Interviewer: The target is the CH-rich domain of Upf1, regulator of nonsense transcripts 1, from Dictyostelium discoideum: EIELPAHACAYCATHELSTVVKCMHPSCGKWFCNGKGKTKSSHIITHLVKSKHKEVALHPESSFGDTTLECFNCGCKNIFLLGFITARTESVVVLLCRDPCASGPSKEVNWDMSSWQPLINGGEKAFCSWLVKTPSQVDSERSRQITIQQILRLEEFWKMD

The starting design is a 68-residue minibinder: QLFRALRGKFLNVFIEGDISSPNFRVVVVRNRDEEKSIRIIRRYLRAARRAGNQELIEILEEMLRALQ

Folding the sequences together gives this model.
């Protein structure tokens, strides 16, 4: 029997640190990956849309550390409103809310709105892959040892917690 | 300019891509831990200096100056 780490995706149990985020809603705290499995949207997006939760954070041991995603300027944490935008050449991108921080009348920074890339990709129905990677085929094969009943037990355990 | 707007705000930085080549991207997000932000930037700066990536060195040094 394999015991899953706490950050394993609640839908599919994949747990590579670069592929999962934590839902930061006070009543949740579960982890979700950027893969789709059998859902139409990635597990991150599927959860946030169904639960109406809006805030996420990266894993403490990931390259970014324990970072809640929020607008660099105003601190808005609603990831459905956030996106990356270029402030210099394409070497530097900043996470901002689209309105008013990226598109507003401020003259301090001349943001290139043609470079706007929303954090949630509506066409692919997935989280931005720069930031949260899609689980690899190899990771899926390693997870095949995890039975559906182990996944259901994990989900029930976290619901009770 | 860009980094003057950072004054009074904490940030987290990561590098997307290969730090030893011109195909990198500096991603800036807000962070609540100033000491961690500075430590991360200094770690990347040491790596950028070892790799000789002058553009990345200049970006990271400008960020450190803005956090003072």
């Amino acid at each position: 029997e394999i015991e899953l780490p706490a950050h394993a995706c609640a839908y599919c149990a994949t747990h590579e640190l670069s592929t999962v985020v934590k839902c930061m809603h006070p009543s949740c705290g579960k982890w979700f990956c950027n893969g789709k499995g059998k859902t139409k949207s990635s597990h991150i997006i599927t959860h946030l849309v169904k639960s109406k939760h809006k805030e996420v954070a990266l894993h403490p041991e990931s390259s970014f550390g324990d970072t809640t995603l929020e607008c660099f300027n105003c601190g808005c944490k609603n990831i459905f409103l956030l996106g990356f935008i270029t402030a210099r050449t394409e070497s530097v991108v900043v996470l901002l809310c689209r309105d008013p921080c990226a598109s507003g009348p401020s003259k301090e920074v001349n943001w290139d709105m043609s470079s706007w890339q929303p954090l949630i990709n509506g066409g692919e129905k997935a989280f931005c892959s720069w930031l949260v990677k899609t689980p690899s085929q190899v990771d899926s094969e390693r997870s095949r040892q995890i039975t559906i009943q182990q996944i259901l037990r994990l989900e029930e355990f976290w619901k009770m917690d | 300019q860009l980094f003057r707007a950072l004054r009074g705000k904490f940030l987290n930085v990561f590098i997307e891509g290969d730090i030893s080549s011109p195909n990198f991207r500096v991603v800036v997000v807000r962070n609540r831990d100033e000491e961690k932000s500075i430590r991360i930037i200094r770690r990347y700066l040491r790596a950028a200096r070892r790799a000789g990536n002058q553009e990345l060195i200049e970006i990271l040094e400008e960020m450190l100056r803005a956090l003072q």

Where do they meet?

Designer: The binder's second strand pairs with a target strand, V26 and V28 making backbone hydrogen bonds to target S91, V93 and L95. Around this pairing, the target offers aromatic F64, F72 and W130, acidic E70 and E90, and a loop including P60 through T67. None of these binders has been made or assayed, so structures and outcomes alike are predictions.

Interviewer: What does E58R do in the binder's third helix?

Designer: E58 has no lasting contact with the target. By the model, the variant is about as likely to bind as its parent, the best design so far. R58 forms a salt bridge with target E90, but binder K9 and E16 lose polar contacts, which may offset it. The mutation is dropped.

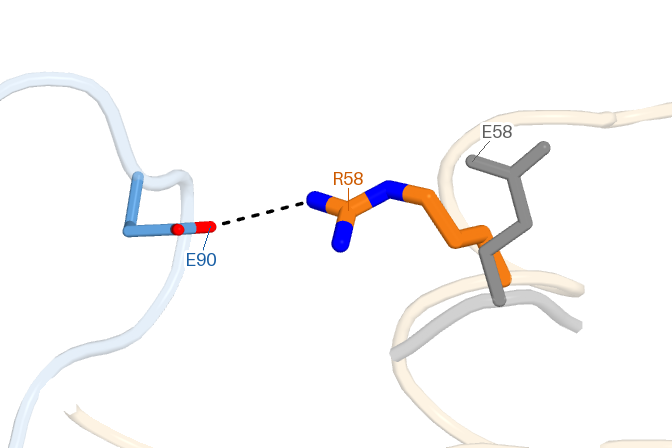
E58R beside target E90, with the old side chain gray, the new one orange and the target blue. The close-ups each come from a single predicted structure, whose polar contacts are dashed; a bond that most other predictions lack is treated as absent in the text.

Interviewer: And V29L with K36R?

Designer: V29, on the second strand, rests against target L95, while K36, in the second helix, grazes target D66. The modelled chance of binding hardly moves. L29 also reaches target F64, T67 and F84, and R36 hydrogen-bonds to the backbone of target P60. Losses elsewhere, including binder V28 against target V94, may cancel those gains. Neither mutation stays.

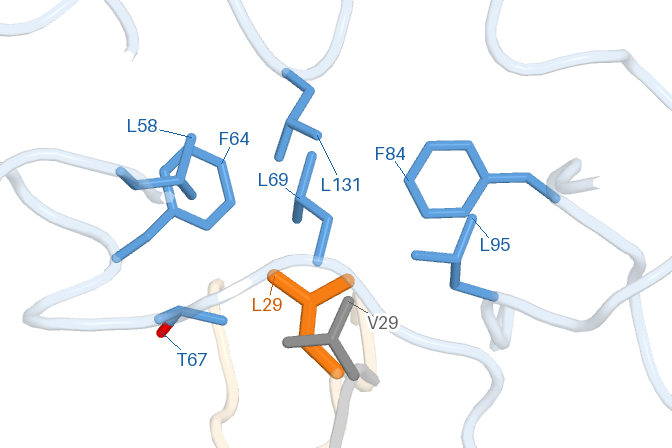
V29L among target F64, T67, F84 and L95.

Interviewer: What about R25Q on the second strand?

Designer: R25 lies against target V93 and W130. The model finds binding about equally likely, so the parent stands. Q25 keeps the V93 contact and hydrogen-bonds to the backbone of target E90, suggesting that this parent can do without the positive charge.

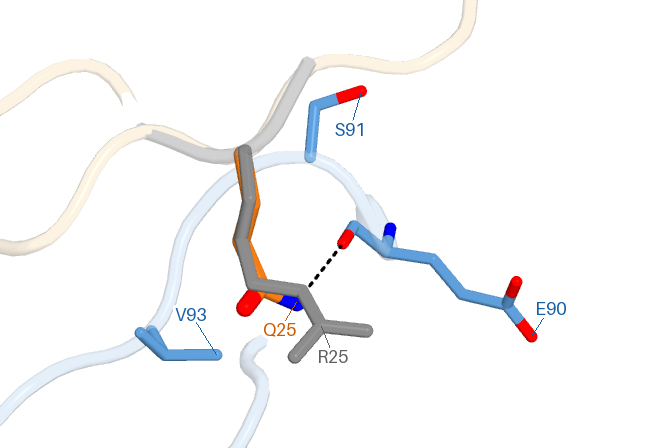
R25Q near target E90, S91 and V93, with the old binder laid onto the new pose.

Interviewer: And next door, V26I?

Designer: V26 pairs with target S91 and V93 and touches V92. Predicted binding is essentially unchanged, and valine stays. Isoleucine makes the same contacts; the pairing uses backbone atoms, so an extra carbon probably adds little.

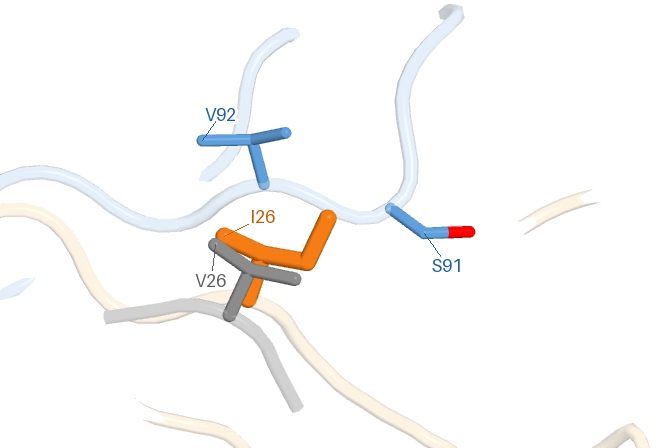
V26I beside target S91 and V92.

Interviewer: How does E16Q fare on the first strand?

Designer: E16 forms a salt bridge with target K133. The variant is about as likely to bind, by the model, and is set aside. Q16 settles against target W130 instead, so either the bridge contributes little or the new contact compensates.

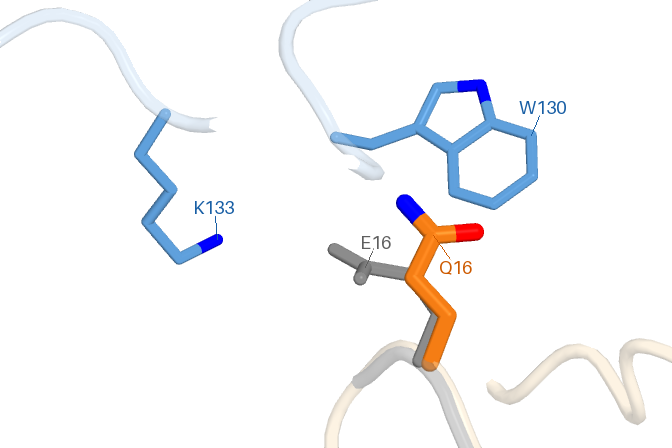
E16Q with target W130 and K133.

Interviewer: What happens with L6F and F14D together?

Designer: L6, in the first helix, touches target F72, and F14, on the first strand, touches target F64 and L131. This variant is more likely to bind, by the model, and becomes the parent. F6 spans target F72 and V94, while D14 stays against F64 and hydrogen-bonds to target S63. The ring may fill a hydrophobic patch better, and aspartate may suit the polar loop, but their contributions can't be separated.

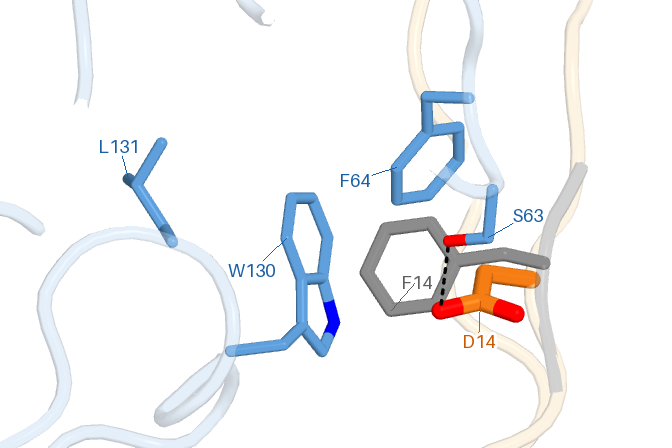
F14D among target S63, F64, W130 and L131.

Interviewer: From there, what about D14Y with R25Q?

Designer: D14 has those S63 and F64 contacts, and R25 leans on target V93. The model makes binding less likely, so both are discarded. Y14 touches target F64 and W130 and hydrogen-bonds to K133 in place of S63; Q25 still meets V93. Since R25Q alone is neutral in the starting design, suspicion falls on tyrosine, though the background differs.

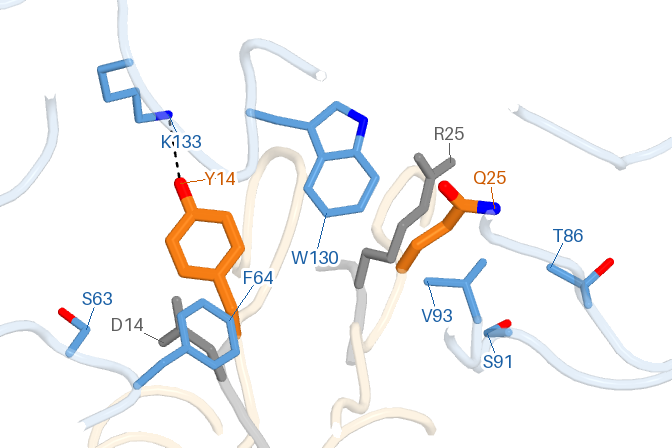
D14Y and R25Q with target S63, F64, V93, W130 and K133.

Interviewer: And Q1S with R25H?

Designer: Q1, at the binder's tip, just brushes target E108 and V109, while R25 sits on target V93. Binding is far less likely, by the model, and the parent is retained. The variant has no reliably predicted placement, so contacts can't explain the drop or assign it to either mutation.

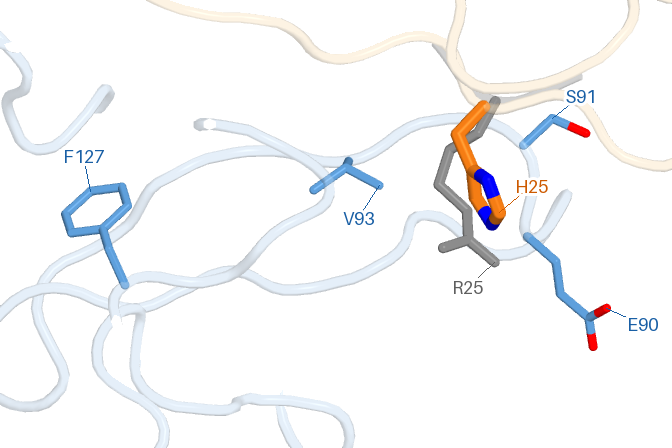
R25H with target E90, S91, V93 and F127.

Interviewer: What does E58R do in the current parent?

Designer: E58 still lacks a steady partner. Here the model rates the variant more likely to bind, and it takes over as parent. R58 again bridges to target E90, which binder F3 now touches. Binder E55 also lies close to E90, so arginine may ease repulsion between the acids. The same bridge brings no benefit in the starting design, so its value apparently depends on context.

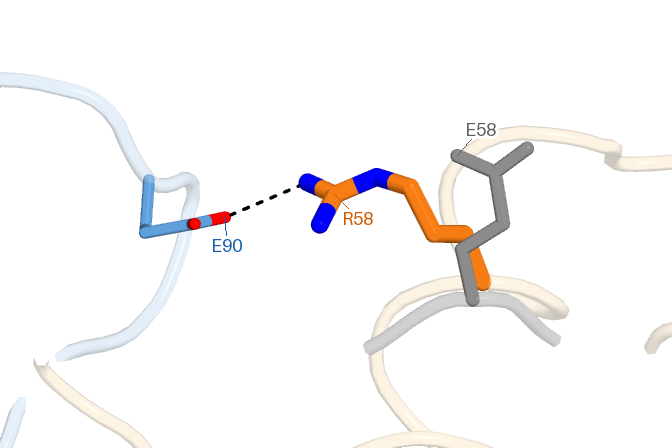
E58R next to target E90.

Interviewer: How about F3H with I40Q?

Designer: F3, in the first helix, rests on target E90, and I40, in the second, scarcely reaches target S63. The pair makes binding more likely, by the model, and both are carried forward. H3 has no stable contact, while Q40 hydrogen-bonds to the S63 backbone. Binder N31 also gains hydrogen bonds to target T67 and the backbones of F64 and D66. A better polar fit to that loop is plausible, though removing a greasy ring from beside an acid could also help.

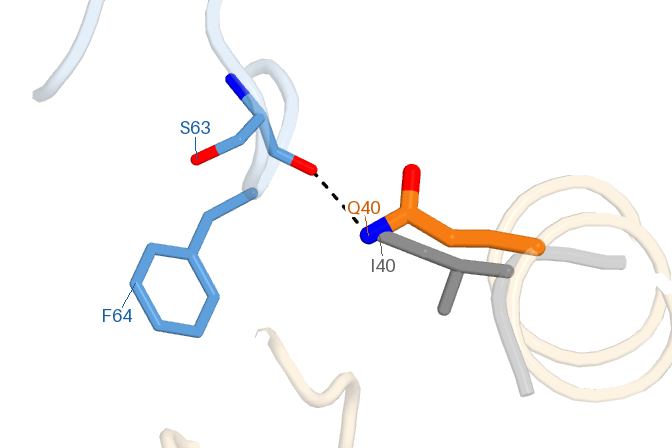
I40Q beside target S63 and F64.

Interviewer: What comes of V29I with K36Q?

Designer: In this parent, V29 touches target F64, and K36 hydrogen-bonds to the backbone of target P60. The computed likelihood of binding stays level, and neither is kept. I29 adds contacts with target L69 and F84, but Q36 only skims F64, and binder N31 loses its bonds to D66 and T67. Extra packing may be traded for polar contacts.

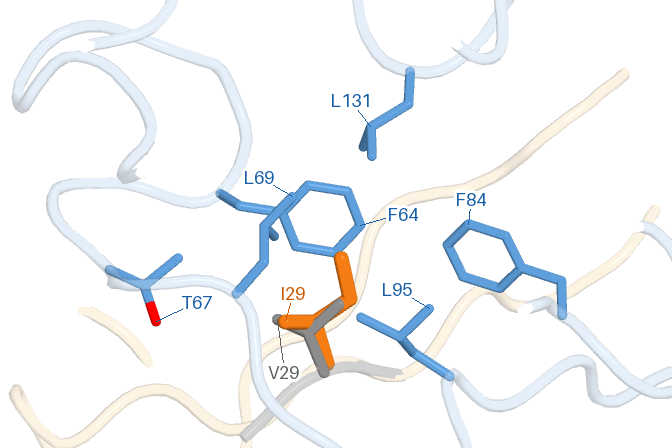
V29I among target F64, L69, F84 and L95.

Interviewer: And R30P, at the end of the second strand?

Designer: R30 lies across target E70 and F72. By the model, this variant is much less likely to bind, so arginine stays. P30 touches both residues and makes a backbone hydrogen bond to target T67, but binder K9, R25 and V27 lose contacts. Proline restricts the backbone and lacks an amide hydrogen, so it may distort the pairing strand. It also removes a positive charge near E70.

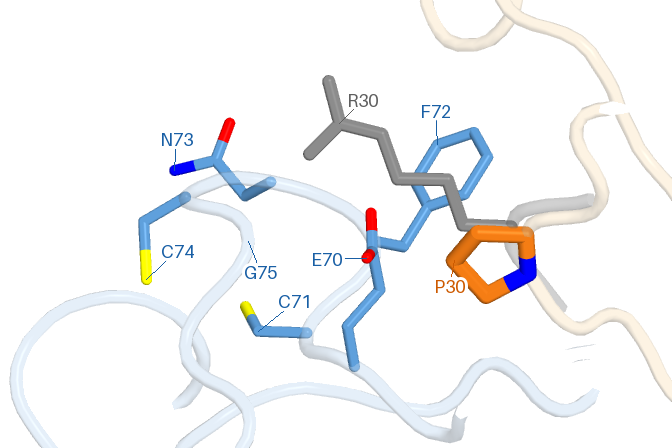
R30P beside target E70, F72 and N73.

Interviewer: What about L2N in the first helix?

Designer: L2 sits against target E90. The modelled chance of binding falls sharply, and leucine is kept. N2 only grazes target R88, while binder R4 and A5 now meet target E108 and W111. Perhaps leucine's nonpolar bulk positions the helix in a way asparagine can't.

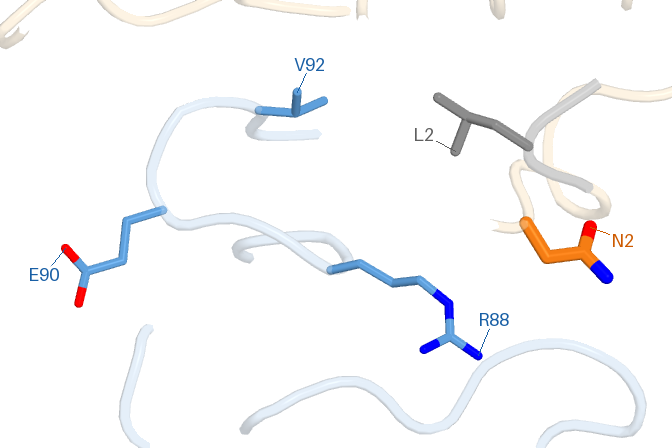
L2N near target R88, E90 and V92.

Interviewer: And R30F with K36L?

Designer: R30 contacts target E70 and F72, and K36 bonds to the backbone of target P60. The model judges the variant far less likely to bind, leaving the parent in place. No dependable arrangement emerges from which to read contacts. Losing both flexible, positive side chains may matter, but neither mutation can be blamed alone.

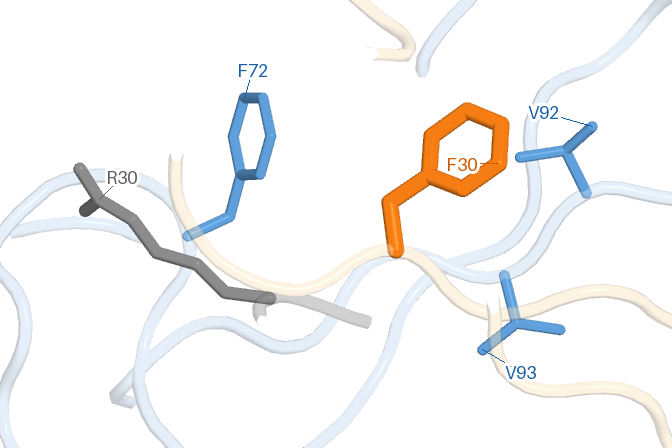
R30F with target F72, V92 and V93, the old binder laid onto the new pose.

Interviewer: What happens with F6L and V26I?

Designer: F6 covers target F72 and V94, and V26 pairs with target S91 and V93. Binding becomes much less likely, by the model, and both are rejected. L6 reaches only F72, while I26 keeps the pairing and adds target V92. Binder N31 also loses bonds to the target's loop backbone. With V26I neutral in the starting design, the missing ring is the likelier cause, though it isn't isolated here.

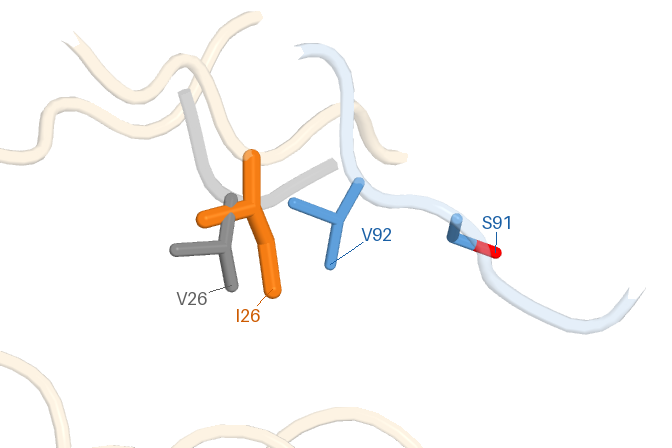
V26I next to target S91 and V92.

Interviewer: Which design comes out best overall?

Designer: The one carrying F3H, L6F, F14D, I40Q and E58R, which by the model is far more likely to bind than the start: QLHRAFRGKFLNVDIEGDISSPNFRVVVVRNRDEEKSIRQIRRYLRAARRAGNQELIRILEEMLRALQ

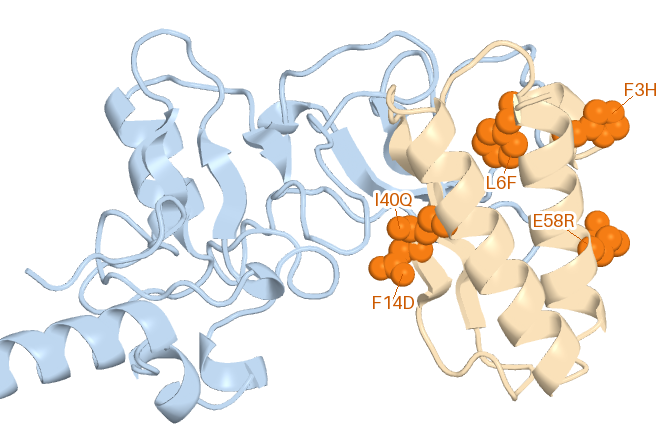
The final complex, with the target pale blue, the binder pale orange and side chains that differ from the start as orange spheres.

Interviewer: So what does this target want from a binder?

Designer: The predictions favor a strand that pairs with target S91, V93 and L95 through binder V26 and V28, with hydrophobic side chains around it. They point to an aromatic ring at position 6, spanning target F72 and V94, and to leucine over asparagine at position 2. Enlarging V26 or V29 shows no benefit in these variants.

At the edges they favor polar partners: binder D14, N31, K36 and Q40 hydrogen-bonding to the target's P60 to T67 loop, R30 and R32 beside target E70, and, depending on background, R58 opposite target E90.

They argue most directly against proline at 30 and asparagine at 2. Tyrosine at 14, serine at 1 with histidine at 25, and phenylalanine at 30 with leucine at 36 also look worth avoiding, though that evidence comes only from paired mutations.